Target, an acyl carrier protein from Nocardia: MLDHLDNELDRAELRAFVADELEFSADEITDTAEFAADLGVDSLSAMELIVVLQKKYRVKLREDELPEVLSLGVLYDLIADKLRAAVR

Starting binder, a nanobody: QVQLVESGGGVVQAGGSLRLSCAASGSLSGIVIMAWYRQAPGNVRRLVAAINLNTGRTNYEDSVRGRFTISRDNAENTVSLQMNSLKPEDTAIYYCNVKQFLSGSGRLSSSWGQGTQVTVSS

Co-folded model of the target and the binder:
Amino acid sequence: MLDHLDNELDRAELRAFVADELEFSADEITDTAEFAADLGVDSLSAMELIVVLQKKYRVKLREDELPEVLSLGVLYDLIADKLRAAVR
Amino acid sequence: QVQLVESGGGVVQAGGSLRLSCAASGSLSGIVIMAWYRQAPGNVRRLVAAINLNTGRTNYEDSVRGRFTISRDNAENTVSLQMNSLKPEDTAIYYCNVKQFLSGSGRLSSSWGQGTQVTVSS
Repeated sequence: MLDHLDNELDRAELRAFVADELEFSADEITDTAEFAADLGVDSLSAMELIVVLQKKYRVKLREDELPEVLSLGVLYDLIADKLRAAVR
Repeated sequence: QVQLVESGGGVVQAGGSLRLSCAASGSLSGIVIMAWYRQAPGNVRRLVAAINLNTGRTNYEDSVRGRFTISRDNAENTVSLQMNSLKPEDTAIYYCNVKQFLSGSGRLSSSWGQGTQVTVSS
């Protein structure tokens, strides 16, 4: 089931989009780099990123679903889970 | 095409309070975030506070946390900034900002007000 669906999230595409939105290179946006602590992303930039990701992927990322620490890996897992839930 | 009108700036003694207001009009569709920035002489414009209009979530710069409160009035597309316990270092031009999805865009676009001066004297 999971392997046969065209809605699988492309990690490289997400990395490129996030890097462009935050004005970093894709090399700087590693899976584990923390947006705030490691990259200096301020809270407004993080809020804006969530808003644009919700629009891009047509998912809702509620405040109580967002961990305190954001990284590319965290975002990938959250969005991938939402996309899998929507396939039904 | 959104128009932003700030009001409420002025001169106040240290320890005093001011309330800024920002009213948005014109092309309001797609507005998702409203914010206040400030710019002191010789410095870059910096975020003060922001609010997500869909969720009500707020963000504040550390230097103003506990002293400033951003709030919204959904019926009027108006955002206010209550500024308490003002200090001379809060002296700046305060700008209202909106983030908005324009038609056909997946990215946020910024629009700015003209700014309102806040001066805090010792």

The site is a helical surface where the target's hydrophobic L44, M47, V51 and V52 lie among S43 and the charged E48, K55 and E63. The nanobody meets it with all three CDR loops and some framework. Numbering runs sequentially along each chain, without an antibody scheme.

None of these binders has been made or assayed, so every structure and outcome is a prediction. Each variant is compared with the parent, the best design so far, and all changes are in the binder.

## Variant 1: positions 33 and 108

I33→V with L108→P sends computed binding sharply down. In the parent, I33 in CDR1 rests against target M47 and E48, while L108 in CDR3 covers E48, V51 and V52. Both replacements offer less hydrophobic surface, and proline also constrains the backbone. The variant has no reliable pose, so its contacts are unknown.

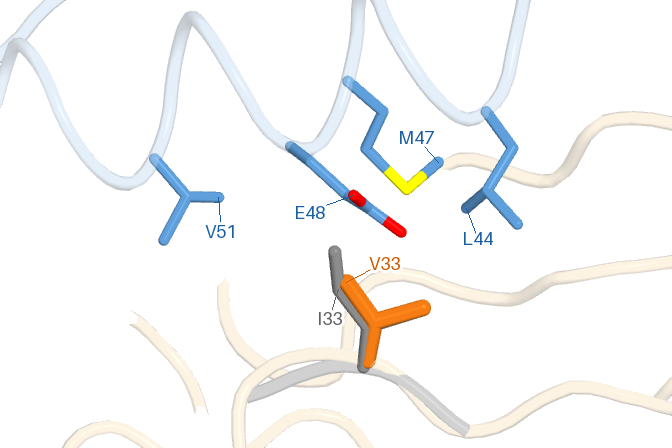
I33→V overlaid on the parent's pose near target M47 and E48, with the old side chain gray, the new one orange and target residues blue. Each close-up shows one of several predicted models, with close polar atoms joined by dashes; the text follows the consensus of the predictions, so the two can differ.

## Variant 2: positions 50 and 59

A50→R and N59→E, both in CDR2, together score below the parent. A50 only grazes target L44; N59 hydrogen-bonds to the backbone of S43 and lies against S43 and M47. Charges may be awkward beside this greasy patch, but no dependable pose emerges to check that.

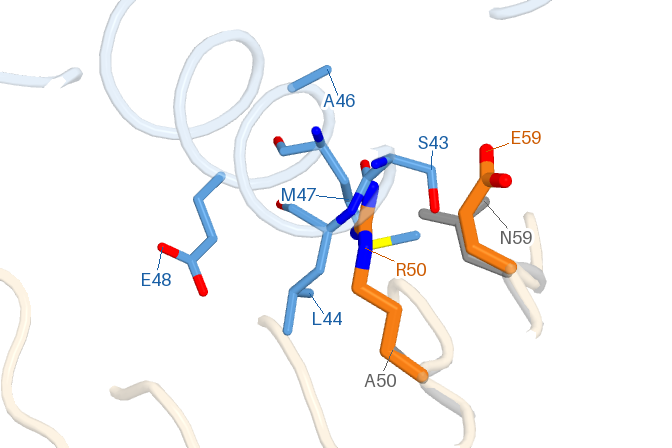
N59→E and A50→R overlaid on the parent's pose, by target S43, L44 and M47.

## Variant 3: positions 52, 59, 99 and 101

The set N52→F, N59→T, K99→R and F101→L is predicted to be very damaging. It disturbs both CDR2 contacts with target M47 that N52 and N59 supply, K99's salt bridge to E48, and F101's packing on V51, V52 and K55. The binder's placement becomes uncertain, and no single change can be blamed.

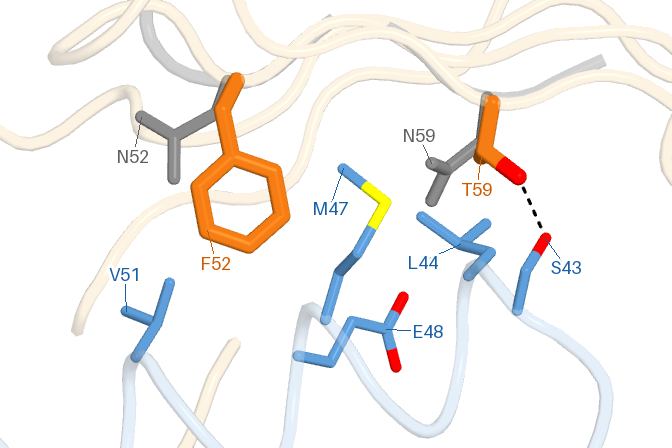
N59→T and N52→F beside target S43, L44 and M47.

## Variant 4: position 33

With I33→G alone, computed binding falls steeply. Glycine removes the side chain that lies on target M47 and E48 and makes the backbone more flexible. No convincing pose remains, which suggests that the isoleucine helps seat the binder.

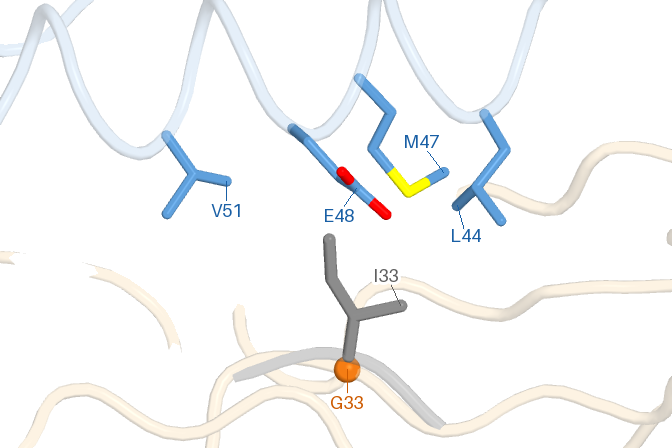
I33→G overlaid on the parent's pose, facing target M47 and E48.

## Variant 5: positions 33, 52, 59 and 99

Combining I33→N, N52→F, N59→L and K99→Y scores far below the parent. Position 33 turns polar beside target M47, and the side chains that bond to S43 and pair with E48 are both replaced. Without a trustworthy pose, these effects cannot be separated.

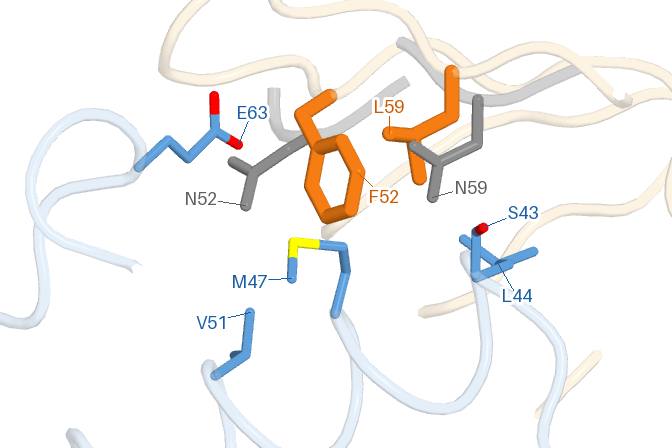
N59→L and N52→F near target S43, M47 and E63.

## Variant 6: positions 33, 101, 107 and 108

Computed binding drops a long way with I33→R, F101→Y, R107→K and L108→A. R107, in CDR3, touches target F17 and forms salt bridges with D20 and E21; lysine at least keeps its charge. The pose is unresolved, plausibly because hydrophobic packing suffers from a charge at 33 and a much shorter side chain at 108.

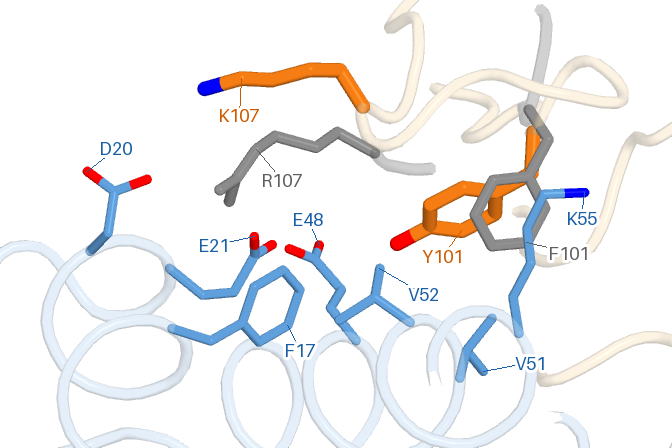
F101→Y and R107→K overlaid on the parent's pose, with target F17, D20, E21, V51 and K55.

## Variant 7: position 107

R107→W is predicted to be severely damaging. Tryptophan could in principle lie against target F17, but it cannot replace the salt bridges to D20 and E21. Lost charge or added bulk may be responsible; the model finds no settled pose.

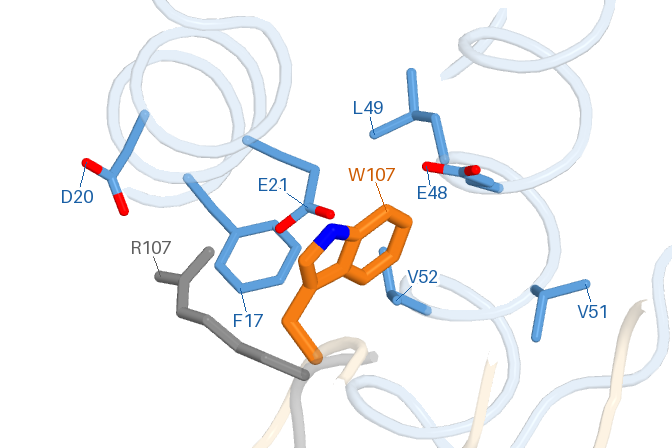
R107→W overlaid on the parent's pose near target F17, D20 and E21.

## Variant 8: position 57

R57→Y, in CDR2, makes computed binding go up. Arginine forms a salt bridge with target E63, whereas tyrosine packs against both E63 and M47. The binder's N52 leaves M47, and it and binder T55 now hydrogen-bond to E63. The new packing and bonds apparently outweigh the lost ion pair. This variant becomes the parent.

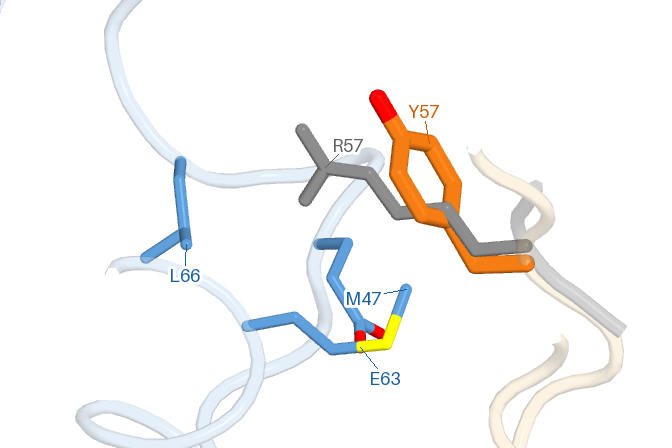
R57→Y with target M47, E63 and L66.

## Variant 9: positions 52, 57, 59 and 105

Together, N52→S, Y57→R, N59→G and S105→A score well below the new parent. They undo the tyrosine and alter the residues hydrogen-bonding to target E63 and S43, while S105 in CDR3 only brushes K55. The weakened CDR2 face is a likely cause, though the pose is too uncertain to tell.

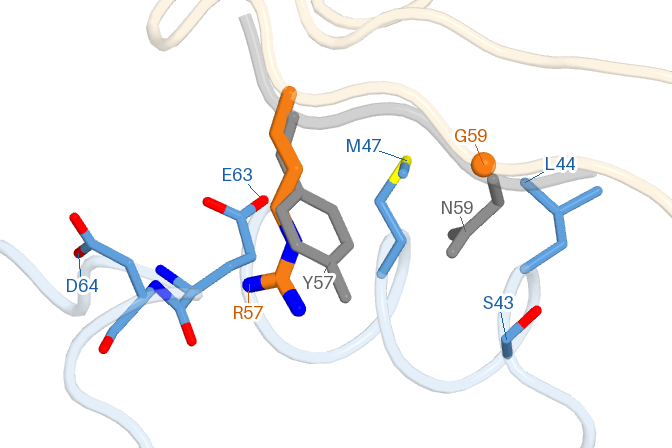
Y57→R and N59→G overlaid on the parent's pose near target S43, M47 and E63.

## Variant 10: position 101

Under F101→L, computed binding goes down. Phenylalanine spans target V51, V52 and K55, but leucine keeps only K55. Being hydrophobic seems insufficient here: the side chain also needs the reach to cover the valines.

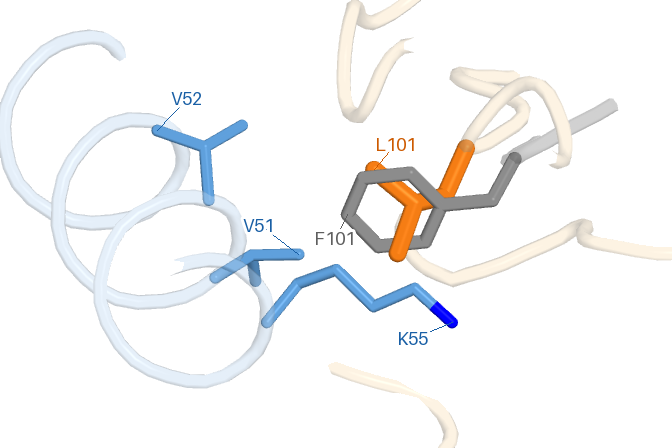
F101→L against target V51, V52 and K55.

## Variant 11: position 59

N59→Q is predicted to be tolerated, scoring about level with the parent. The longer amide still hydrogen-bonds to target S43 and lies against S43 and M47, so it does much the same job. The parent keeps its asparagine.

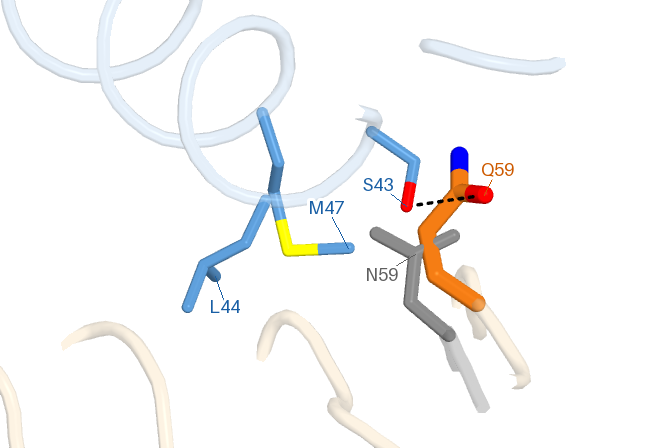
N59→Q beside target S43, L44 and M47.

## Variant 12: positions 57, 59, 105 and 106

Y57→E, N59→L, S105→T and G106→E are predicted to be advantageous as a group. L59 gives up the hydrogen bond to target S43 but adds L44 to its packing on S43 and M47. Where glycine hardly reaches the target, E106 lies against K55 and K56, a sensible place for an acid. T105 remains marginal.

E57 keeps the packing on target M47 and E63, despite bringing like charges together. Binder N52 and T55 lose their bonds to E63, and N52 returns to M47. The gains at 59 and 106 may outweigh these costs, but neither is tested alone. All four changes carry forward.

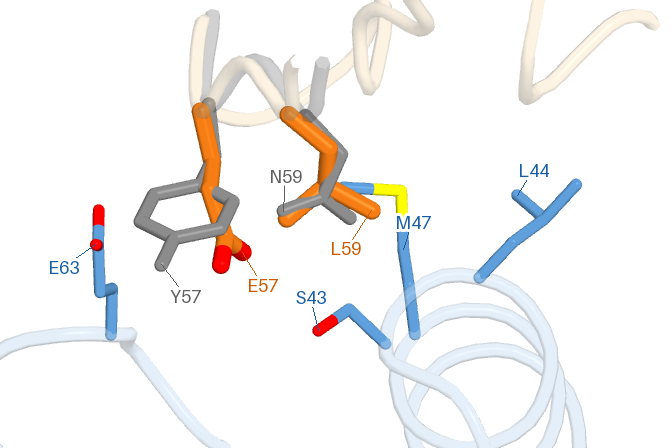
N59→L and Y57→E with target S43, L44, M47 and E63.

## Variant 13: positions 99, 101, 105 and 108

Four tyrosines in CDR3, K99→Y, F101→Y, T105→Y and L108→Y, lower computed binding greatly. Y99 touches target E48 and V52 but forms no salt bridge. Y101 loses the valines, Y108 moves from E48 and V52 to V51, V52 and K55, and Y105 finds no lasting partner. The binder shifts, pulling its E106 off K55 and K56. The rings probably crowd a loop that already fits.

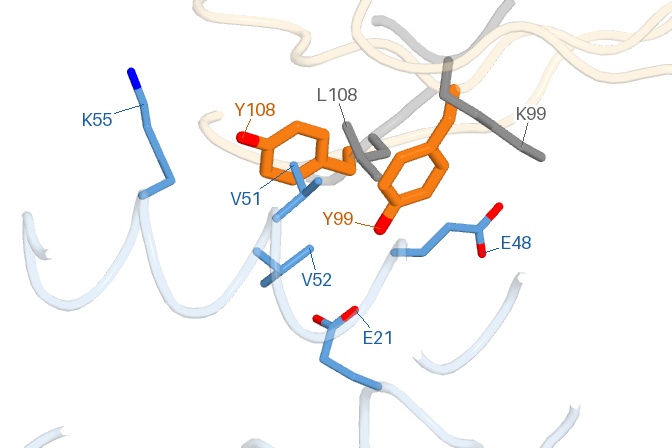
L108→Y and K99→Y near target E48, V51, V52 and K55.

## Variant 14: positions 55 and 110

T55→S in CDR2 with S110→D in CDR3 scores above the parent. Neither position makes a persistent target contact before or after, although binder K99 now also reaches target L44. The contacts do not really explain the gain, which may be indirect. Both changes are kept.

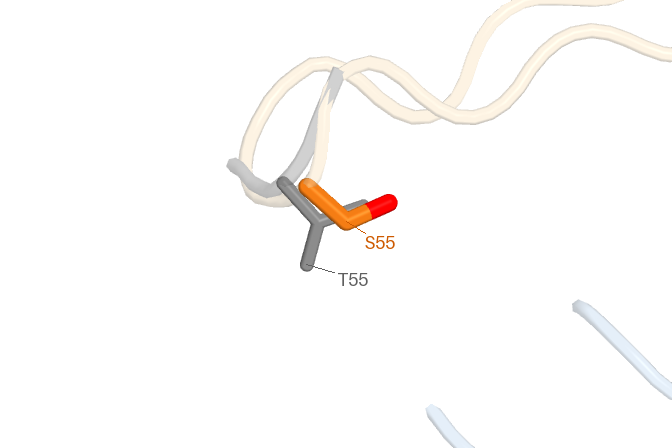
T55→S, with no target residue close enough to draw.

## Variant 15: positions 57, 101, 105 and 108

E57→P, F101→M, T105→R and L108→Q are predicted to do heavy damage. The ring over target V51 and V52 goes, the leucine on V52 turns polar, a positive charge arrives near K55, and proline restricts CDR2. Any of these could contribute, and no credible pose is found.

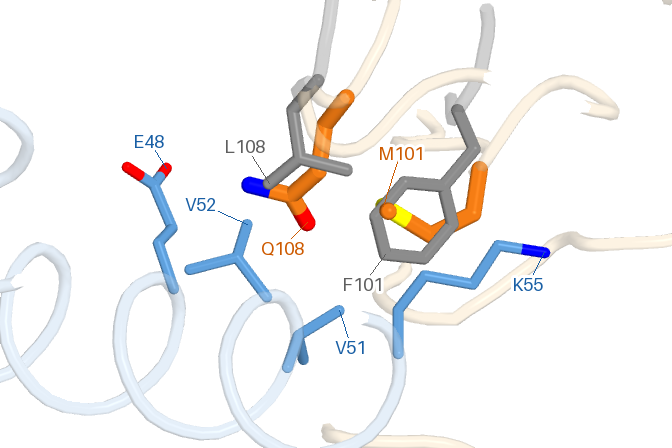
F101→M and L108→Q with target E48, V51, V52 and K55.

## Variant 16: positions 57, 59, 106 and 108

With E57→R, L59→N, E106→F and L108→P, computed binding plunges. The changes remove the leucines on target L44 and V52 and the acid beside K55 and K56. Restoring the starting residues at 57 and 59 does not preserve a well-defined pose, and the individual effects stay unknown.

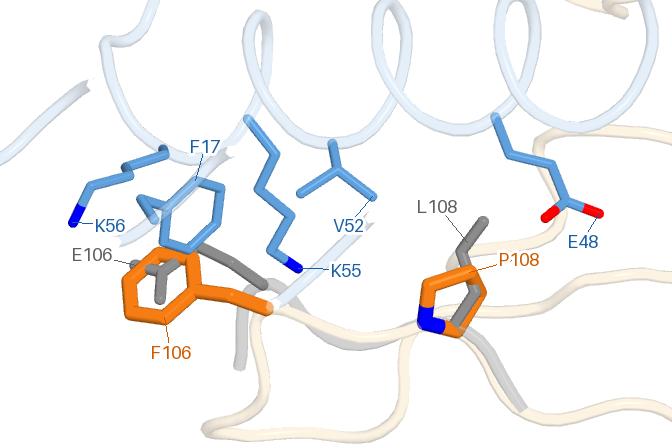
E106→F and L108→P near target E48, V52, K55 and K56.

## What the predictions favor

The best design is variant 14: QVQLVESGGGVVQAGGSLRLSCAASGSLSGIVIMAWYRQAPGNVRRLVAAINLNSGETLYEDSVRGRFTISRDNAENTVSLQMNSLKPEDTAIYYCNVKQFLSGTERLSDSWGQGTQVTVSS

It carries T55→S, R57→E, N59→L, S105→T, G106→E and S110→D. Its predicted binding is far above the start's, and its interface is modelled with confidence.

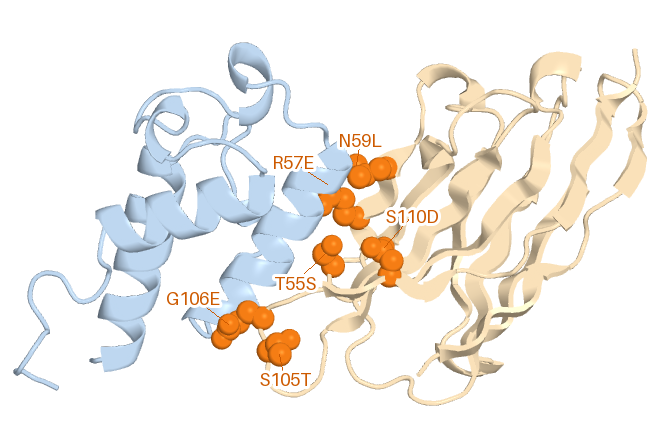
The final complex, target pale blue and binder pale orange, with side chains that differ from the start as orange spheres.

The predictions favor hydrophobic cover for the target's L44, M47, V51 and V52, supplied by binder V32, I33, L47, L59, F101 and L108. Single changes support a substantial side chain at 33 and phenylalanine over leucine at 101; the case for the leucines at 59 and 108 rests on combinations.

Around that patch, they favor binder K99 paired with target E48 and an acid at 106 beside K55 and K56. Position 57 packs on target M47 and E63 in the better designs and needs no salt bridge, while 59 accepts either amide as well as leucine.

The changes to avoid are shrinking 33 or 101, crowding CDR3 with tyrosines, and putting tryptophan at 107, even though R107 is not among the final contacts. Proline or polar replacements at 108 also warrant caution, although they appear only alongside other changes.